The target is a PAS domain S-box protein from Niallia circulans, possibly just one domain of it. The site combines loops, short helices and strands, and mixes aromatic and aliphatic side chains with polar ones. The binder is an antibody Fv.

Target sequence: MNVNDTPSLDFFRILVEHVSDWIWQLNEHWQFTYSNSIVEEILGYSSAEILGQSLFSYIKADEIPTLKTKLSTAKENNKTLYNMDFTMIHRNGYDVLIETNAKPIINSQNIAIGYSGINRDITLWKKNQERATITRYN

Starting design: VH: DVQLQESGPGLVKPSQSLSLTCSVTGYSIDEWVQWSWIRQFPGNKLEWMGYILYGDRTRFNPSLKSRFSITRDTSKNQFFLKLNSVTTEDTATYYCTRTSPDINAIAFWGQGTSVTVSS VL: DIQLTQTTSSLSASLGDRVTISCRASQDNPLIHNWYQQKPDGTVKLLIYYIFDLVSGVPSRFTASGSGRDYSLAISNLEQEDIATYFCQQKRPPRNTFGGGTKLEIK

The predicted pose of the binder on its target:
Amino acid sequence: MNVNDTPSLDFFRILVEHVSDWIWQLNEHWQFTYSNSIVEEILGYSSAEILGQSLFSYIKADEIPTLKTKLSTAKENNKTLYNMDFTMIHRNGYDVLIETNAKPIINSQNIAIGYSGINRDITLWKKNQERATITRYN
Amino acid sequence: DVQLQESGPGLVKPSQSLSLTCSVTGYSIDEWVQWSWIRQFPGNKLEWMGYILYGDRTRFNPSLKSRFSITRDTSKNQFFLKLNSVTTEDTATYYCTRTSPDINAIAFWGQGTSVTVSS
Amino acid sequence: DIQLTQTTSSLSASLGDRVTISCRASQDNPLIHNWYQQKPDGTVKLLIYYIFDLVSGVPSRFTASGSGRDYSLAISNLEQEDIATYFCQQKRPPRNTFGGGTKLEIK
């Protein structure tokens, strides 16, 4: 193994901007502090538009209480979010099903001060699964 | 306790610029918090004008186009409204506000300052 | 933009009554729906956030409900201090819009 092949920080930044998944960071108040450009393909908002906005500004309204509780509990316990599903709302008002995987950002006092993670749009996959089920029964 | 206080002229002539100051105590304005201007017209209608955020990021109501700006001075813990080319339709009570990010709602409002635009 | 319509601009009721203030959104999924109280002196305070959640210190006689496009604030056992104008708000980013307000008067 050659330990001298460590990529630069600029190289990692470029890679993050070119992945197909929505990559993001939230602070301790659940506000977006970073997002790659993929959010525009998923929700119709530019990354600049969502900076400083609460995550909950984009969550389907009847899911907010449950998600708040899950996220608060996870943050208090420094827990990783694995395959967490919830519904977000596109700029044009329609539902987008999201699968989230995220890790807490931990300060020097072992306290979670935010999260960084990846969102995947699973809307089309779920619709295709439902359509295939209906077709088999007919 | 977070407190916000508006100050500025109560009377402005048409075509001039309106400038207002919001003085904030009990909380630093240099945070990831939306510091906003909201105005209330005669007849009670509320209009969100825009906010300023950490790093001097701003978002404005498109209805105000390029006439409106928000700036801040973190050393004085103040943020400012400037509205150019005012008309009588800009007569309103102006509020400065702070969104509480944990609840995504405006928990802190200034007392409001009345501004009349007339010749 | 999502517009909010409070069709009742003024409402009269008696002390001890229950009243309901309505707010209808022009589109589905307005996302965040908050309620504010403005006293006659112009003072504004937040009552309800995230559709249902009561701000600490606000009396439990205030409740809120809604889904889809139709939202409401209910006030039971009306007291003199409830004389105010009530505004709904939605925050589907990047825009914030308010309803036209409903002025509550006690007979």
């Amino acid at each position: 193994m050659n330990v001298n092949d460590t990529p630069s920080l600029d190289f990692f930044r470029i890679l993050v901007e070119h992945v197909s998944d929505w990559i993001w960071q939230l602070n301790e108040h659940w506000q977006f502090t970073y997002s790659n450009s993929i959010v525009e393909e998923i929700l119709g908002y530019s990354s600049a538009e969502i900076l400083g906005q609460s995550l909950f500004s984009y969550i389907k309204a009847d899911e907010i209480p449950t998600l708040k509780t899950k996220l608060s509990t996870a943050k208090e316990n420094n827990k990783t979010l694995y395959n967490m599903d919830f519904t977000m709302i596109h700029r044009n008002g329609y539902d987008v099903l999201i699968e989230t995987n995220a890790k807490p950002i931990i300060n020097s006092q072992n306290i979670a001060i935010g999260y960084s993670g990846i969102n995947r749009d699973i809307t089309l996959w779920k619709k295709n699964q439902e359509r295939a089920t209906i077709t088999r029964y007919n | 306790d977070v407190q916000l206080q508006e100050s500025g002229p109560g009377l402005v002539k048409p075509s001039q610029s309106l400038s207002l100051t919001c003085s904030v105590t009990g909380y630093s304005i240099d945070e990831w918090v939306q510091w906003s201007w909201i105005r209330q017209f005669p007849g009670n209608k509320l209009e969100w004008m825009g906010y300023i955020l950490y790093g001097d990021r701003t978002r404005f109501n498109p209805s105000l186009k390029s006439r409106f700006s928000i700036t801040r001075d973190t050393s004085k813990n103040q943020f400012f409204l400037k509205l150019n080319s005012v008309t009588t339709e800009d007569t309103a009570t102006y509020y400065c506000t702070r969104t509480s990010p944990d609840i995504n709602a405006i928990a802190f409002w200034g007392q409001g300052t009345s501004v009349t635009v007339s010749s | 933009d999502i517009q909010l319509t409070q069709t009742t601009s003024s409402l009269s009721a008696s002390l001890g009554d229950r009243v309901t203030i309505s707010c209808r959104a022009s589109q589905d999924n307005p996302l965040i729906h908050n309620w504010y109280q403005q006293k006659p002196d112009g003072t504004v305070k937040l009552l309800i956030y995230y559709i249902f959640d009561l701000v600490s210190g606000v009396p439990s006689r205030f409740t809120a409900s809604g889904s889809g496009r139709d939202y409401s604030l209910a006030i039971s056992n009306l007291e003199q201090e409830d004389i105010a104008t009530y505004f709904c708000q939605q925050k589907r980013p990047p825009r914030n819009t308010f309803g036209g307000g409903t002025k509550l008067e006690i007979k």

Numbering is sequential along each chain; binder residues are marked VH or VL, and unmarked residues belong to the target. All structures and binding outcomes here are computational estimates, and none has been measured.

At the outset, VH lies over target His29, Gln31, Thr33 and the stretch from Ala48 to Ser54, while VL covers Phe56, Ser57, Tyr58 and their surroundings. Each variant is built on the incumbent, the best design so far, and compared with it.

## Variant 1

Introducing VH Tyr51Leu and VH Asp102Asn greatly decreases predicted affinity. In the incumbent, VH Tyr51 hydrogen-bonds to target Gln53, and VH Asp102 both rests against His29 and hydrogen-bonds to it. Leucine cannot replace the tyrosine hydroxyl, and asparagine keeps the shape of aspartate but drops its charge. Either could matter, but the variant has no reliable modelled placement to show which.

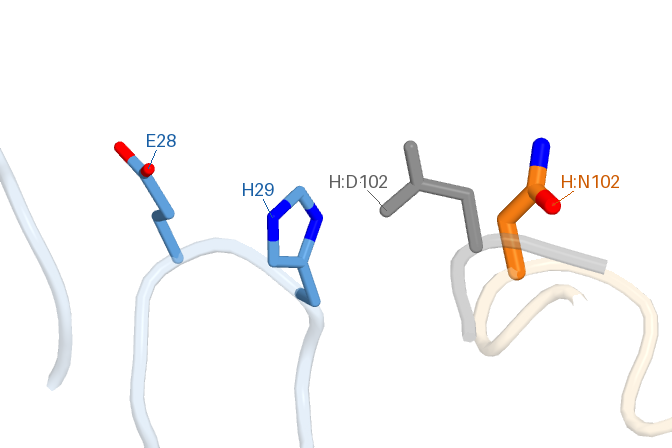
VH Asp102Asn beside target Glu28 and His29, with the old side chain gray, the new one orange and target residues blue. These views use one predicted model apiece and draw its polar contacts as dashes; the description keeps to bonds found in a majority of the models.

## Variant 2

With VH Tyr51Arg and VL Pro93Leu, affinity is estimated to be far lower than the incumbent's. Arginine can hydrogen-bond, but is a flexible, charged substitute for the ring that reaches target Gln53. VL Pro93 sits against Ser57 and Tyr58, where leucine would add bulk and loosen the loop. The new contacts cannot be modelled with confidence.

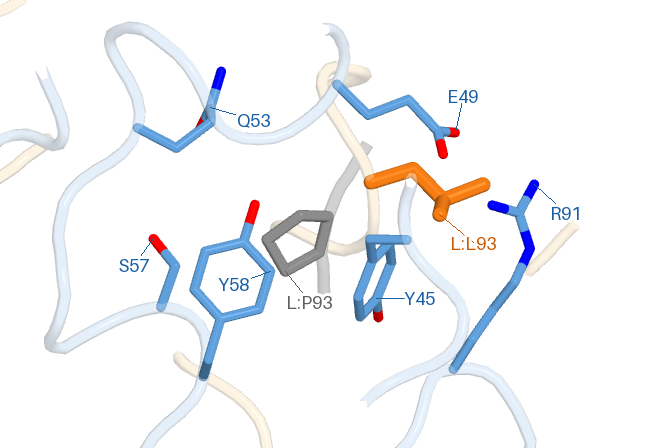
VL Pro93Leu among target Tyr45, Glu49, Gln53, Ser57, Tyr58 and Arg91.

## Variant 3

Following VH Gln34Asn, VL Ile32Glu and VL Pro93Asn, the target is expected to be bound far worse. VH Gln34 only grazes target Gly52 and Gln53, whereas VL Ile32 packs against Phe56 and Ser57. Placing a carboxylate by that phenyl ring, while also giving up the proline on Tyr58, plausibly spoils nonpolar packing, though no dependable structure confirms it.

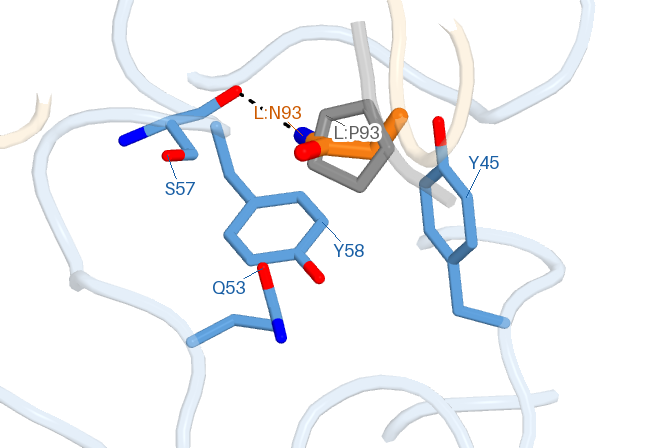
VL Pro93Asn with target Tyr45, Gln53, Ser57 and Tyr58.

## Variant 4

When it comes to VL Ile32Leu and VL Tyr50Phe, predicted binding gets much worse. Both original residues touch target Phe56, and VL Tyr50 also lies against Ile64 and Lys68. The substitutions are conservative, moving a branch point and removing a hydroxyl, yet the complex becomes uncertain. Exact shape may matter here, but the contacts do not explain so large a drop.

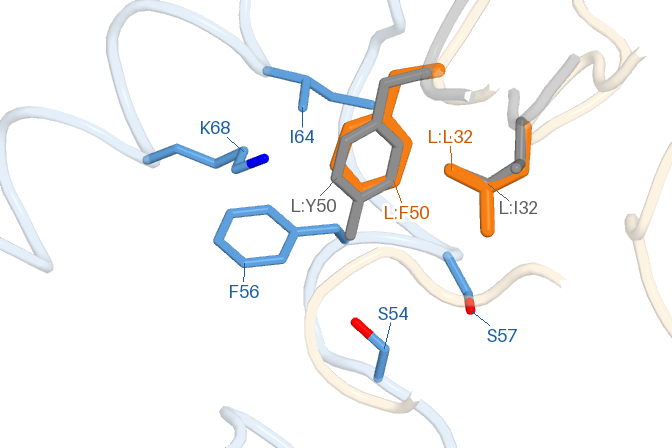
VL Tyr50Phe and VL Ile32Leu near target Ser54, Phe56, Ser57, Ile64 and Lys68.

## Variant 5

Introducing VH Arg57Trp and VL Leu31Gln decreases predicted affinity. VH Arg57 just brushes target Leu51, while VL Leu31 nestles against Ser57, Tyr58 and Ile89. A polar amide may suit that largely nonpolar patch poorly, or the tryptophan may be too bulky. The variant's position on the target is unresolved.

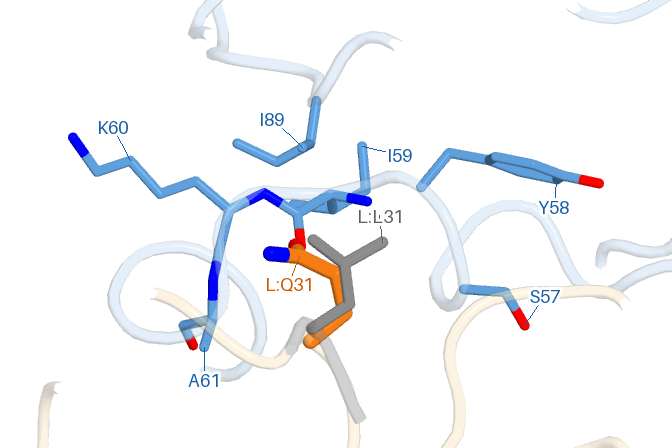
VL Leu31Gln with target Ser57, Tyr58, Ile59, Lys60, Ala61 and Ile89.

## Variant 6

For VH Asp102Ser with VL Tyr50Gln, estimated affinity is far below the incumbent's. Serine is shorter than the aspartate that reaches target His29, and uncharged. Glutamine lacks the broad ring that covers Phe56, Ile64 and Lys68. Both contact patches may weaken, and no trustworthy binding geometry emerges.

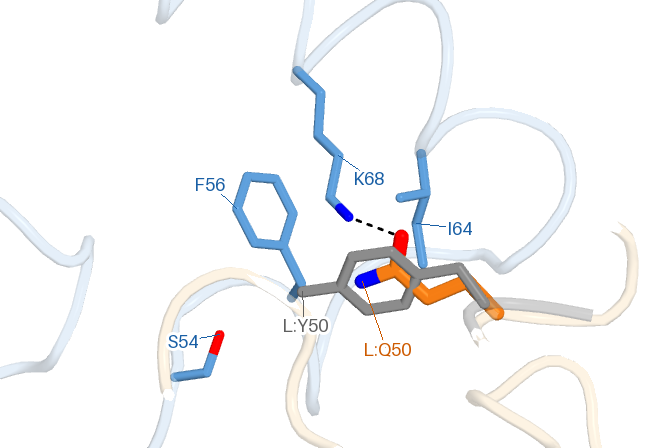
VL Tyr50Gln facing target Ser54, Phe56, Ile64 and Lys68.

## Variant 7

Following VH Pro101Asn and VL Ile32Trp, the target is predicted to be bound much less well. VH Pro101 packs against target His29 and Gln31, and its rigidity may help position neighbouring VH Asp102. Tryptophan could crowd Phe56 and Ser57, where the smaller isoleucine fits. Both ideas remain inferences, as the variant cannot be placed reliably.

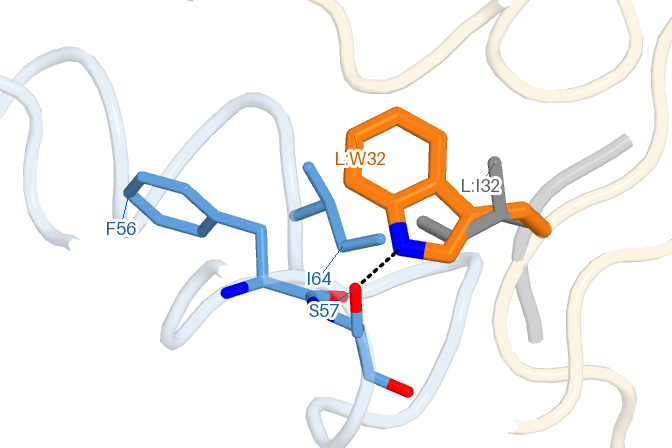
VL Ile32Trp beside target Phe56, Ser57 and Ile64.

## Variant 8

With VH Pro101Asn, VH Asp102Leu and VL Tyr50Lys, computed binding gets far worse. The VH substitutions remove both the proline ring and the hydrogen-bonding carboxylate from target His29. The VL lysine replaces aromatic packing with a positive charge near Lys68, which could repel it. Again, the modelled arrangement is too uncertain to read.

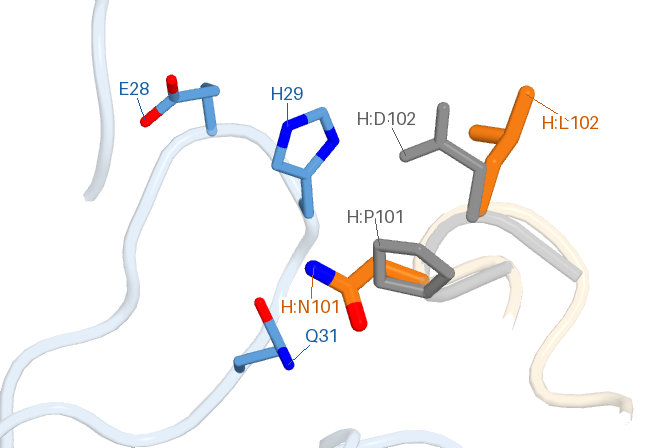
VH Pro101Asn and VH Asp102Leu, laid onto the earlier design's pose, with target Glu28, His29 and Gln31.

## Variant 9

Introducing VH Ser100Asp and VL Pro30Asn increases predicted affinity. VH position 100 makes no lasting target contact before or after. VL Pro30 makes none either, but the asparagine lightly touches target Lys60 and Ala61. Meanwhile, VL Leu31 loses its contact with Ser57, and VL Ile51 its contact with Ala61. Releasing the proline may let the loop resettle, though the contacts do not account for the gain. Both substitutions carry forward into the new incumbent.

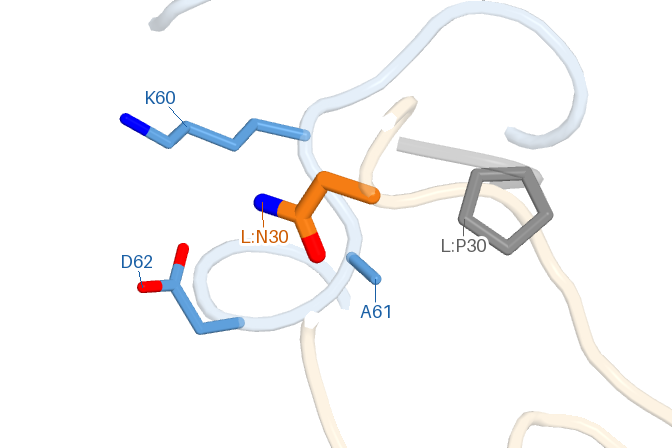
VL Pro30Asn near target Lys60, Ala61 and Asp62, with the earlier binder laid onto the variant's pose.

## Variant 10

The affinity of the VH Val33Ala and VH Arg57Lys variant is estimated to be far lower than the incumbent's. VH Val33 skims target Gln31, and VH Arg57 now lies against Leu51. Lysine keeps the charge, while alanine might leave less support for the VH loop beside Gln31. With no credible model of the complex, these modest contacts leave the drop unexplained.

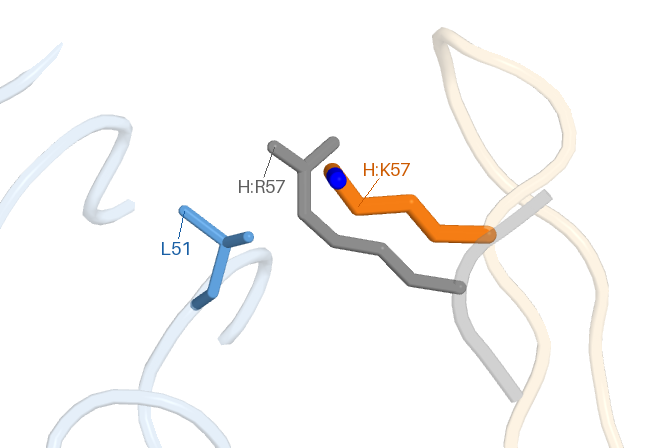
VH Arg57Lys next to target Leu51.

## Variant 11

Following VH Trp32Tyr and VH Tyr54Val, the target is expected to be bound better. VH Trp32 hydrogen-bonds through its backbone to target Gln31 and packs against Thr33, Leu51 and Gly52. Tyrosine keeps these interactions except the one with Leu51, adds packing on Gln31, and hydrogen-bonds to the backbones of target Phe32 and Gly52.

A smaller ring tipped with a hydroxyl seems well suited to these exposed backbone groups. VH position 54 has no persistent target contact in either form, so the tyrosine is the likelier cause, though it is not tested alone. Both substitutions are kept.

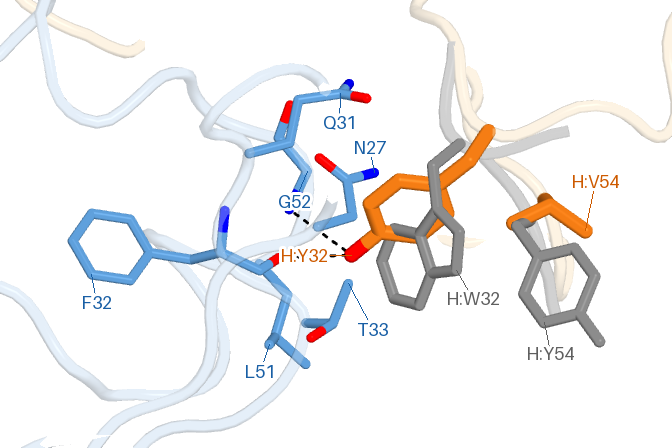
VH Trp32Tyr and VH Tyr54Val with target Asn27, Gln31, Phe32, Thr33, Leu51 and Gly52.

## Variant 12

When it comes to VH Gln34Ile, VH Leu53Asn and VH Ile103Asp, predicted binding gets much worse. In this incumbent, VH Gln34 hydrogen-bonds to the backbone of target Gly52, and VH Leu53 packs against that same glycine. The substitutions remove that bond and make the packing residue polar. VH Ile103 has no regular target contact, but a charge there could disturb its loop. The variant's contacts remain undetermined.

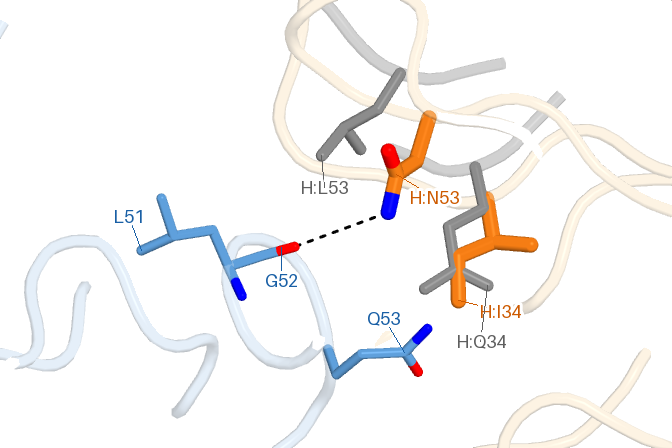
VH Leu53Asn and VH Gln34Ile by target Leu51, Gly52 and Gln53.

## Variant 13

Introducing VH Gln34Ile, VH Arg57Val and VL Arg95Thr increases predicted affinity. VH Ile34 gives up the hydrogen bond to target Gly52 and only grazes Gly52 and Gln53. VH Val57 loses the arginine's faint contact with Leu51, and VL position 95 has no stable contact either way. The gains appear elsewhere: VH Leu53 now packs against Leu51, and VL Arg92 hydrogen-bonds to the backbone of target Arg91.

Shorter side chains may allow a closer fit, but no single substitution can take the credit. VH Gln34Ile is evidently tolerable in this company, which shifts suspicion in variant 12 to its partners. All three substitutions join the incumbent.

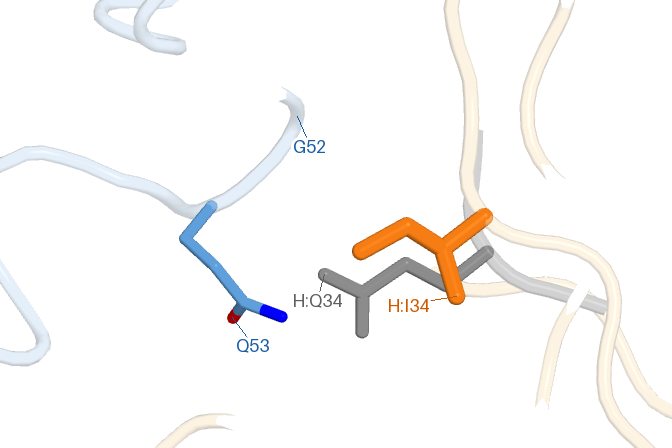
VH Gln34Ile beside target Gly52 and Gln53.

## Variant 14

With VH Ile103Asp and VH Ile106Arg, affinity is estimated to be far lower than the incumbent's. Neither isoleucine holds a consistent target contact, and the variant yields no convincing complex, so contacts offer no explanation. These nonpolar residues may support the loop that presents VH Pro101, Asp102 and Asn104. VH Ile103Asp also appears in variant 12, making it suspect without isolating it.

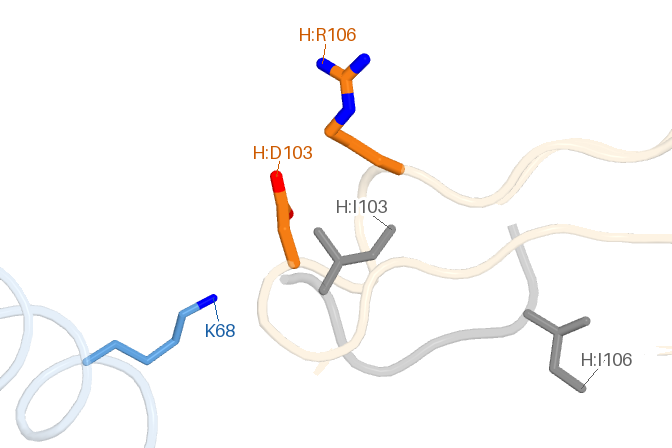
VH Ile103Asp and VH Ile106Arg with target Lys68.

## What the predictions favor

The best design is variant 13, carrying VH Trp32Tyr, Gln34Ile, Tyr54Val, Arg57Val and Ser100Asp, plus VL Pro30Asn and Arg95Thr. It is predicted to bind far better than the start, with moderate confidence in the modelled interface.

Final design: VH: DVQLQESGPGLVKPSQSLSLTCSVTGYSIDEYVIWSWIRQFPGNKLEWMGYILVGDVTRFNPSLKSRFSITRDTSKNQFFLKLNSVTTEDTATYYCTRTDPDINAIAFWGQGTSVTVSS VL: DIQLTQTTSSLSASLGDRVTISCRASQDNNLIHNWYQQKPDGTVKLLIYYIFDLVSGVPSRFTASGSGRDYSLAISNLEQEDIATYFCQQKRPPTNTFGGGTKLEIK

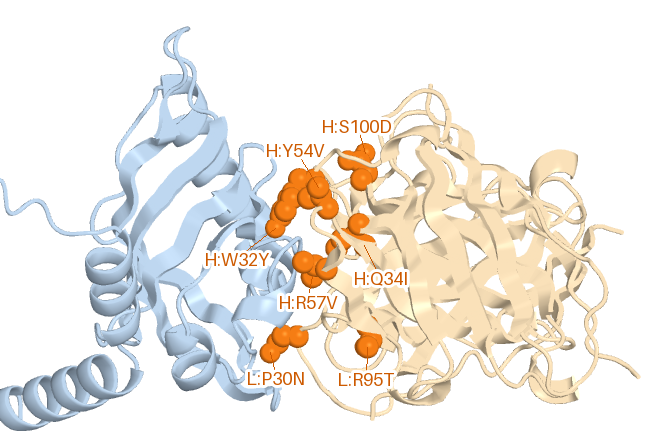
The whole final complex, with the target pale blue, the binder pale orange and side chains that differ from the start as orange spheres.

On the VH side, the predictions favor a hydroxyl-bearing ring at position 32, packing along target Gln31 to Thr33 and bonding to the backbones of Phe32 and Gly52. Nonpolar VH Leu53 covers Leu51 and Gly52, while rigid VH Pro101 and acidic VH Asp102 meet His29. VH Asn104 bonds to Ser57 and VH Arg59 lies against Ala48 and Glu49, though neither is varied.

On the VL side, they favor tyrosine at position 50 against target Phe56, Ile64 and Lys68, and compact proline at 93 against Gln53, Ser57 and Tyr58. VL Asn30 rests on Lys60 and Ile89, and VL Arg92 reaches the backbone of Arg91.

Because substitutions always come in groups, the cautions are provisional. The predictions argue against replacing VH Tyr51 or VL Ile32, although neither is a main contact in the final model, and against adding charge at VH 103 and 106. Above all, they favor leaving VH Pro101, VH Asp102, VL Tyr50 and VL Pro93 intact, since every variant that alters one of them, even conservatively, is predicted to bind far worse.